Engineer: The target is a bacterial cupin type-2 domain-containing protein: MGFWNLSTLKLENFRPGIMSKAEFGENLIMVCMEIDANHEDTGHKHAFDQCGIVLEGQIEMFIGGNSRLLNPNETYFIPSGEQHGWKTANTSVKLLDISLKQPQK

The starting antibody Fv is: VH: QVQLVQSGAEVKKPGSSVKVSCKASGGTFSDSSFSWVRQAPGQGLEYLGYIIVKRGITNYNEKFKGRVTITADKSTSTAYMELSSLRSEDTAVYYCARDSNSDTAFFSSEEVWGQGTMVTVSS VL: DVVMTQSPLSLPVTLGQPASISCRSSQSADASPGFFILNWFQQRPGQSPRRLIYKQSDRDSGVPDRFSGSGSGTDFTLKISRVEAEDVGVYYCMQIFFWDITFGQGTKLEIK

Modelled complex:
Amino acid sequence: MGFWNLSTLKLENFRPGIMSKAEFGENLIMVCMEIDANHEDTGHKHAFDQCGIVLEGQIEMFIGGNSRLLNPNETYFIPSGEQHGWKTANTSVKLLDISLKQPQK
Amino acid sequence: QVQLVQSGAEVKKPGSSVKVSCKASGGTFSDSSFSWVRQAPGQGLEYLGYIIVKRGITNYNEKFKGRVTITADKSTSTAYMELSSLRSEDTAVYYCARDSNSDTAFFSSEEVWGQGTMVTVSS
Amino acid sequence: DVVMTQSPLSLPVTLGQPASISCRSSQSADASPGFFILNWFQQRPGQSPRRLIYKQSDRDSGVPDRFSGSGSGTDFTLKISRVEAEDVGVYYCMQIFFWDITFGQGTKLEIK
């Protein structure tokens, strides 16, 4: 079974400004991600639940018209189909993110 | 050096099933994922699904969910794809591909493909 | 459903000239702190497919450096800096977005 030590986990280059490590389960994908400062996602949605926790740094997240600056140990839960996005400002962020596979329809 | 050898061509009637094998040699079979992809004559590639051998984790293209079953036999180092309820539009070359990343599919620096297996469905 | 659209579908190229193939996804790679991968494949006439690029820009082992991948968001490009005769074939992009794996429809590269 997989065990991660988040302080020693080796992240790989995923795309410019973003490092990650992912583990695939049959019904879950678990991702540890580090996002550089001054990055953003302007908004999207998808047909599965997603949640996470901030490990280090800060990230502003918006979910269905609500916005919150998340600090370490603060969480987010994005229900399936809910419009959401995020941005980093002056600091990077490290987070643990989990997505749950949903049955089609 | 990893090599994949697939089972031979098959001719099937509509409504039957086919099971294609993909025997791996070289590398560590249990540290692999295997993907299955098909190509109808004159058409593009179509993804069927994968198996992460170490944990038996499978994922199937929704188009084929319910008809496709992907398995692996560690004792013979062989991956399998079974397609049931065959129709004429299932006529295609079926490929297996191996990736050496046991944690995620599709991600290692090396990927190896089998030679393909022609499956013909005709009445 | 995620749709992958390649352009052009047919690409005649003069030997030694550059070639560029585009792939557009209906799903943005910037969509979430989630999971997105874009790979490129080559299929020479009569052969099995071969992966050229994985994770948007990383070359597979043994792939010549005249092949490069780039892109972000919904738009990705495979470039061949100088086309050689052995590059004839069909090129496919493939997106992995969480559990959804989808090929583009292919681009046939020909030497004119």

Where do they meet?

Analyst: All structures and outcomes here are computed, with nothing measured experimentally. Numbering is sequential along each chain, and antibody residues are marked heavy or light.

The site is mostly strands and their adjoining loops. Light CDR-L3 lays aromatic rings against target Ile29 and Phe48, while CDR-L1 reaches target Phe14, Arg15, Phe24 and Trp86. Heavy Arg55 and heavy Asp103 form salt bridges with target Glu23 and Lys21, respectively. Each candidate is built on and compared with the reference, the best design so far.

Engineer: What about serine in place of light Pro33 and glutamine in place of light Phe98?

Analyst: The proline rests on target Trp86, the phenylalanine on target Ile29, Phe48 and Ser99. This candidate underperforms in silico. It has no reliable pose, but both mutations put polar groups against largely nonpolar surfaces, so either could be responsible.

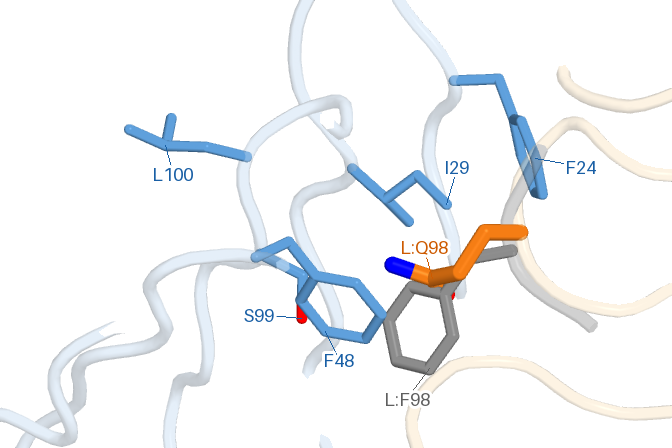
Glutamine (orange) in place of light Phe98 (gray), with target residues including Ile29, Phe48 and Ser99 in blue. Dashes in these pictures mark polar contacts in a single prediction; the text goes by what most predictions agree on, which may be fewer bonds.

Engineer: And isoleucine in place of light Phe36?

Analyst: The phenylalanine only grazes target Phe14. The candidate is expected to be a much weaker binder, with no dependable pose. So slight a contact doesn't explain that; perhaps a beta-branched side chain distorts CDR-L1.

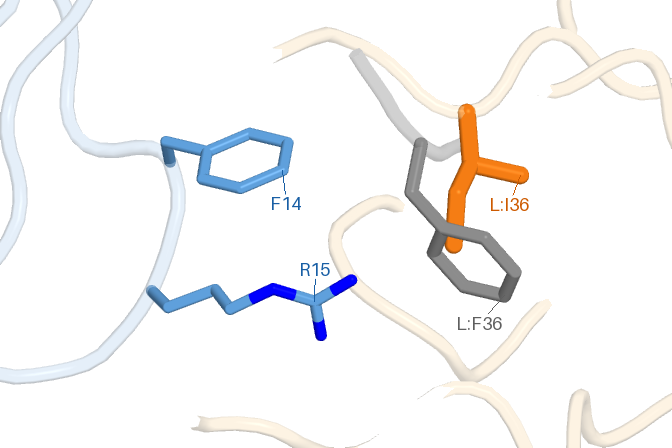
Isoleucine in place of light Phe36, with target Phe14 and Arg15.

Engineer: How about tyrosine in place of heavy Arg55, with leucine in place of light Trp99?

Analyst: The arginine pairs with target Glu23, and the tryptophan covers target Leu28, Ile29 and Ser99 through Lys101. Together the mutations are predicted to destabilize the complex severely. The new contacts are uncertain, and losing the charge, the broad ring or both may be the cause.

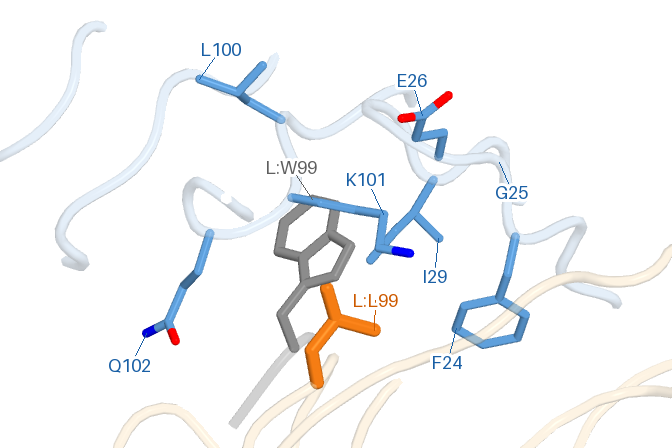
Leucine in place of light Trp99, with target Ile29, Leu100 and Lys101.

Engineer: What happens with proline in place of heavy Ala105 and tyrosine in place of light Phe98?

Analyst: The alanine brushes target Phe24, and the phenylalanine lies against target Ile29, Phe48 and Ser99. This candidate outperforms in silico and becomes the reference.

Proline packs against target Phe24, while tyrosine keeps the old ring's partners. Heavy Thr104 gains a hydrogen bond to the backbone of target Ala22, heavy Phe107 meets target Glu12, and light Ser32 meets target Trp86. Light Ala31 loses its hydrogen bond to target His44, and light Ile37 loosens from target Phe14. A stiffer CDR-H3 may help, but neither mutation can be credited alone.

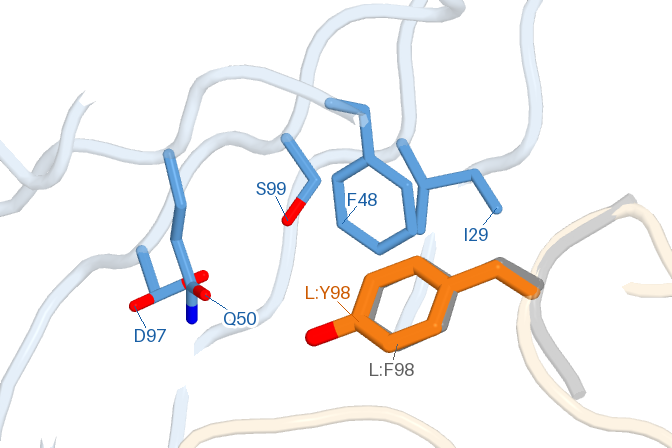
Tyrosine in place of light Phe98, with target Ile29, Phe48 and Ser99.

Engineer: Serine in place of heavy Asp103, plus leucine in place of light Ala29?

Analyst: The aspartate pairs with target Lys21 but sits near the like charge of target Glu23. The alanine's backbone hydrogen-bonds to target Arg15. Predicted binding is about the same, so the reference stays. Serine makes a backbone hydrogen bond with target Phe24, and leucine finds no lasting contact. Relief from repulsion may offset the lost salt bridge.

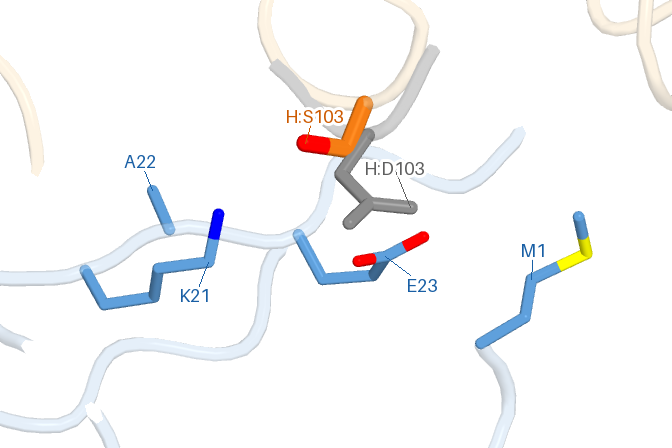
Serine in place of heavy Asp103, with target Lys21 and Glu23.

Engineer: What of valine in place of light Ile37 and threonine in place of light Tyr98?

Analyst: The isoleucine skims target Phe14, while the tyrosine contacts target Ile29, Phe48 and Ser99. A weaker binder is expected. Valine keeps the faint contact, but threonine misses target Ser99, and light Pro33 slips off target Leu95. Losing the ring is a plausible cause, though it isn't isolated.

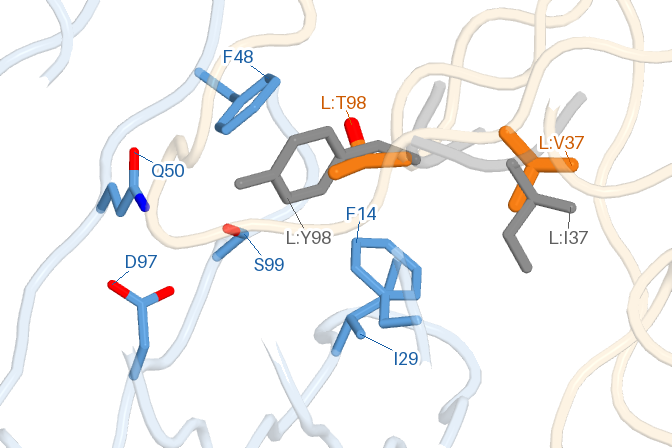
Threonine in place of light Tyr98 and valine in place of light Ile37, with target Phe14, Ile29 and Phe48.

Engineer: And threonine in place of heavy Asp103, with leucine in place of light Ile37?

Analyst: The aspartate again lies by target Lys21 and Glu23, the isoleucine at the edge of target Phe14. In silico this ties with the reference and isn't kept. Threonine rests on target Glu23 and bonds backbone to backbone with target Phe24, while leucine settles against target Phe14. The salt bridge appears replaceable.

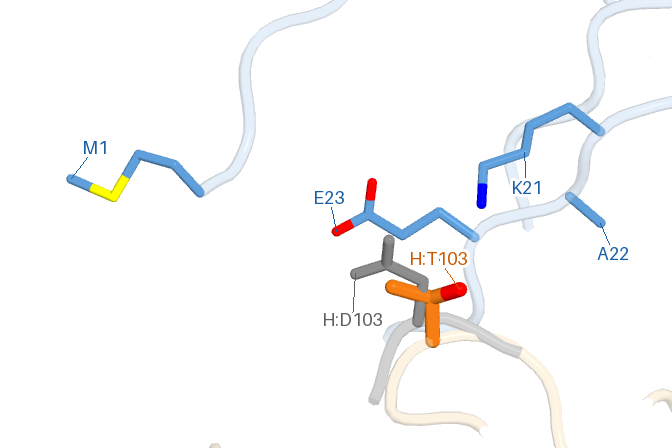
Threonine in place of heavy Asp103, with target Lys21 and Glu23.

Engineer: How do tyrosine in place of light Ser32 and lysine in place of light Phe35 fare?

Analyst: The serine hydrogen-bonds to target Arg15 and Trp86, and the phenylalanine covers target Ala22 and Phe24. The candidate underperforms badly in silico, leaving no trustworthy pose. Tyrosine may crowd a tight space, and lysine may bury a charge against a hydrophobic patch.

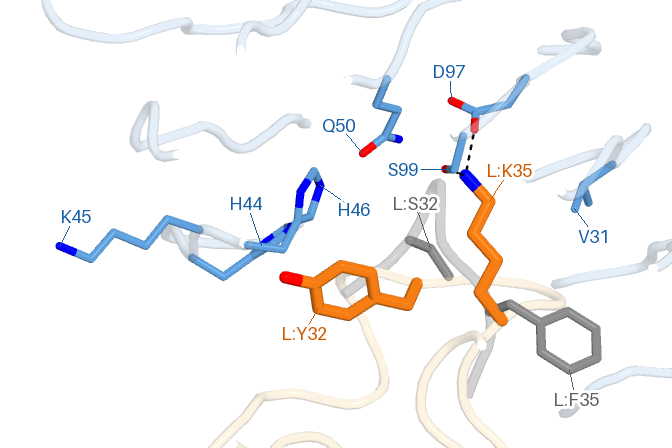
Tyrosine in place of light Ser32 and lysine in place of light Phe35, with target Val31, His44 and Gln50.

Engineer: Leucine in place of heavy Ile57 and arginine in place of light Ser32?

Analyst: The isoleucine lies on target Gly25 and Glu26, and the serine bonds to target Arg15 and Trp86. The pair is predicted to destabilize the complex greatly, and no clear pose emerges. Both candidates with a bulky light residue 32 suggest limited room there, although each carries another mutation.

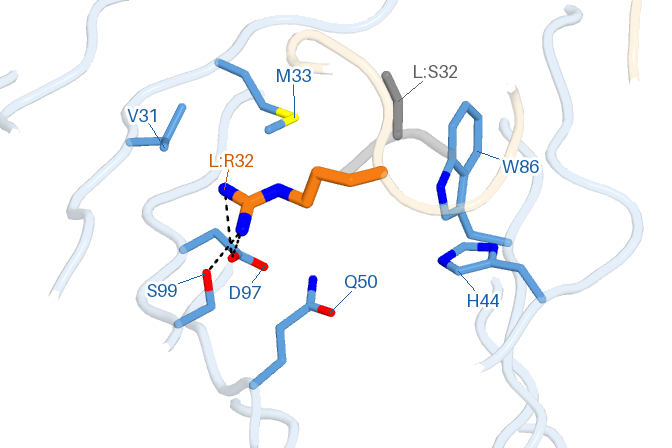
Arginine in place of light Ser32, with target Met33, His44 and Trp86.

Engineer: What about valine in place of both heavy Ser102 and light Pro33?

Analyst: The serine has no persistent target contact. The proline nestles against target Trp86, Leu95 and Asp97, its backbone bonding to target Gln50. Predicted binding hardly moves, and the reference stands. The heavy valine finds no partner, while the light valine keeps the packing without the hydrogen bond. A compact nonpolar side chain seems sufficient there.

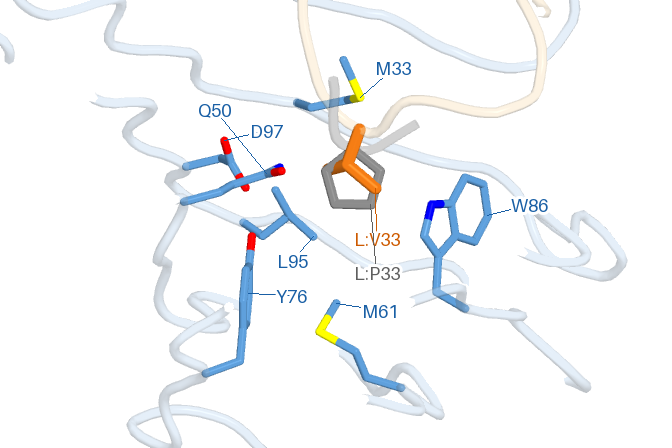
Valine in place of light Pro33, with target Gln50, Trp86, Leu95 and Asp97.

Engineer: And phenylalanine in place of light Trp99?

Analyst: The tryptophan spans target Asn27 through Ile29 and Ser99 through Lys101. The candidate is expected to bind about equally well and isn't carried forward. Phenylalanine gives up target Ser99 and Leu100 but holds the rest, suggesting that a smaller ring covers what matters.

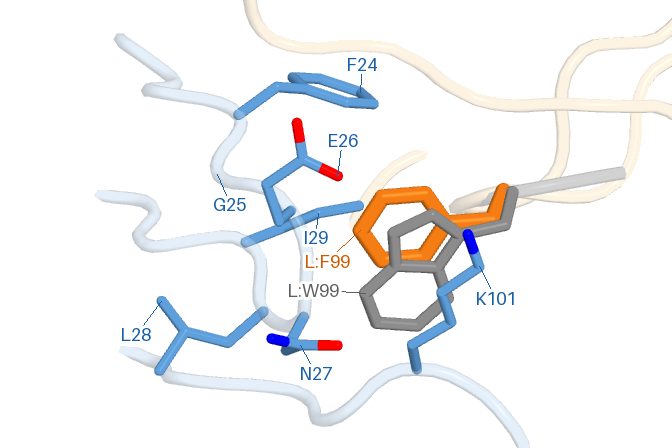
Phenylalanine in place of light Trp99, with target Asn27, Leu28, Ile29 and Lys101.

Engineer: What does serine in place of light Phe36 do?

Analyst: That ring still makes only glancing contact with target Phe14. The mutation is predicted to stabilize the complex, making this the reference. The serine's backbone hydrogen-bonds to target Arg15, and light Ile37 regains its packing against target Phe14. A small polar residue may let the loop settle in a way that phenylalanine and isoleucine don't.

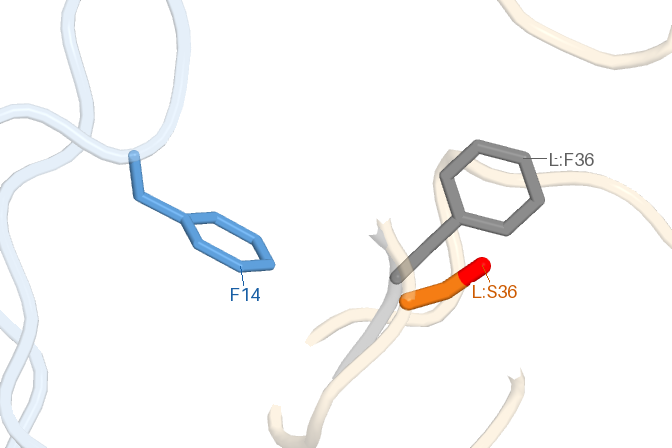
Serine in place of light Phe36, with target Phe14.

Engineer: Serine in place of heavy Asn101, with isoleucine in place of light Gln56?

Analyst: The asparagine has no regular partner on the target, and the glutamine hydrogen-bonds to the backbone of target Phe14. The computed result is level, so the reference holds. Serine also lacks a partner, and isoleucine just brushes target Arg15. The lost hydrogen bond probably contributes little.

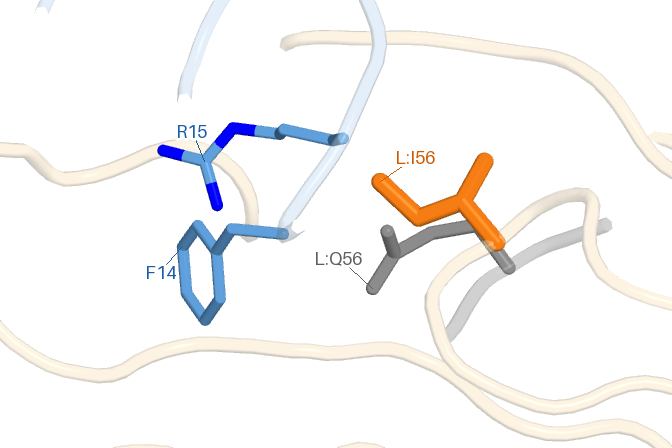
Isoleucine in place of light Gln56, with target Phe14 and Arg15.

Engineer: How about histidine in place of light Pro33 and tyrosine in place of light Trp99?

Analyst: The proline now touches target Met61, Leu95 and Asp97 and bonds to target Gln50. The tryptophan covers the same stretches around target Ile29 and Lys101. This candidate underperforms in silico.

Histidine hydrogen-bonds to target Trp86, and tyrosine to the backbone of target Gly25 and Leu28. However, of the proline's partners only target Leu95 remains, and light Phe35 loses target Phe14. The new hydrogen bonds may not repay the lost fit and the cost of burying polar groups, with either mutation possibly at fault.

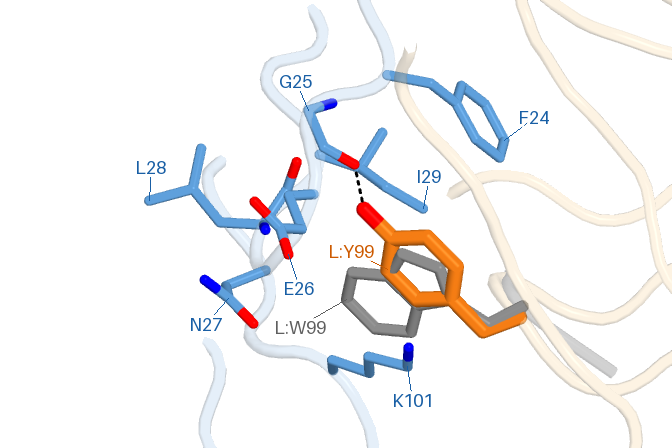
Tyrosine in place of light Trp99, with target Gly25, Leu28 and Ile29.

Engineer: And proline in place of heavy Ser102, with phenylalanine in place of light Trp99?

Analyst: The serine has no stable target contact, while the tryptophan lies across target Asn27 through Ile29 and Ser99 through Lys101. This is expected to be a stronger binder and becomes the reference.

Proline makes no lasting contact either, and phenylalanine keeps target Asn27 through Ile29 and Lys101. Light Asp30 gains a backbone hydrogen bond to target Arg15, and light Ser32 meets target Met33. Light Pro33 leaves target Met61, and light Gln56 loses its hydrogen bond. Phenylalanine alone makes little difference on an earlier reference, so proline may help by stiffening CDR-H3, but the contacts don't settle it.

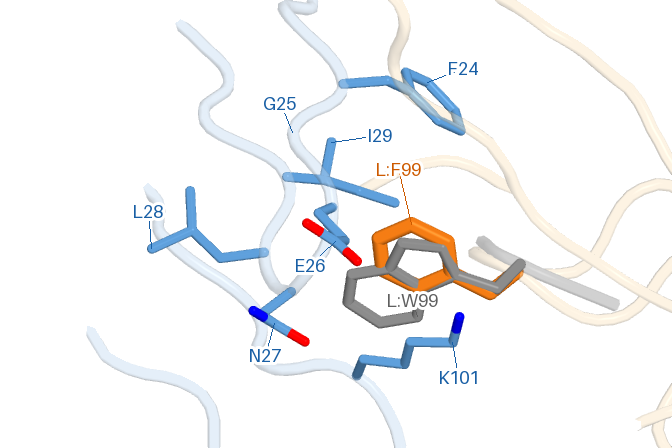
Phenylalanine in place of light Trp99, with target Asn27, Leu28, Ile29 and Lys101.

Engineer: Which design ranks highest overall?

Analyst: That one, which far outperforms the start in silico. It carries heavy Pro102 and Pro105, and light Ser36, Tyr98 and Phe99: VH: QVQLVQSGAEVKKPGSSVKVSCKASGGTFSDSSFSWVRQAPGQGLEYLGYIIVKRGITNYNEKFKGRVTITADKSTSTAYMELSSLRSEDTAVYYCARDSNPDTPFFSSEEVWGQGTMVTVSS VL: DVVMTQSPLSLPVTLGQPASISCRSSQSADASPGFSILNWFQQRPGQSPRRLIYKQSDRDSGVPDRFSGSGSGTDFTLKISRVEAEDVGVYYCMQIFYFDITFGQGTKLEIK

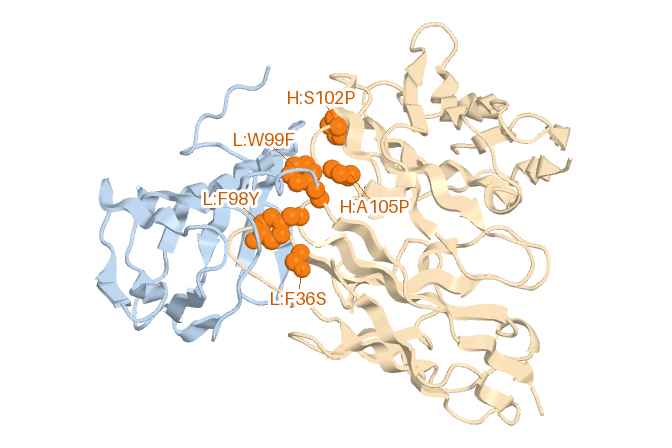
The whole final complex, with the target pale blue, the antibody pale orange and side chains that differ from the start as orange spheres.

Engineer: So what does this target want from a binder?

Analyst: The predictions favor aromatic rings in CDR-L3: light Phe97 and Tyr98 against target Phe48, and phenylalanine or tryptophan at light 99 by target Ile29 and Lys101. In CDR-L1 they favor compact residues, with serine at light 32 and 36, and proline or valine at light 33 near target Trp86 and Leu95. Light Phe35 and heavy Pro105 give target Phe24 nonpolar cover. Heavy Arg55 keeps its salt bridge to target Glu23, whereas the charge at heavy 103 looks optional.

They disfavor isoleucine at light 36, despite how little that position touches. Judging from paired mutations, and so with less certainty, they also argue against bulk at light 32, polar residues at light 33, lysine at light 35 and nonaromatic side chains at light 98 or 99.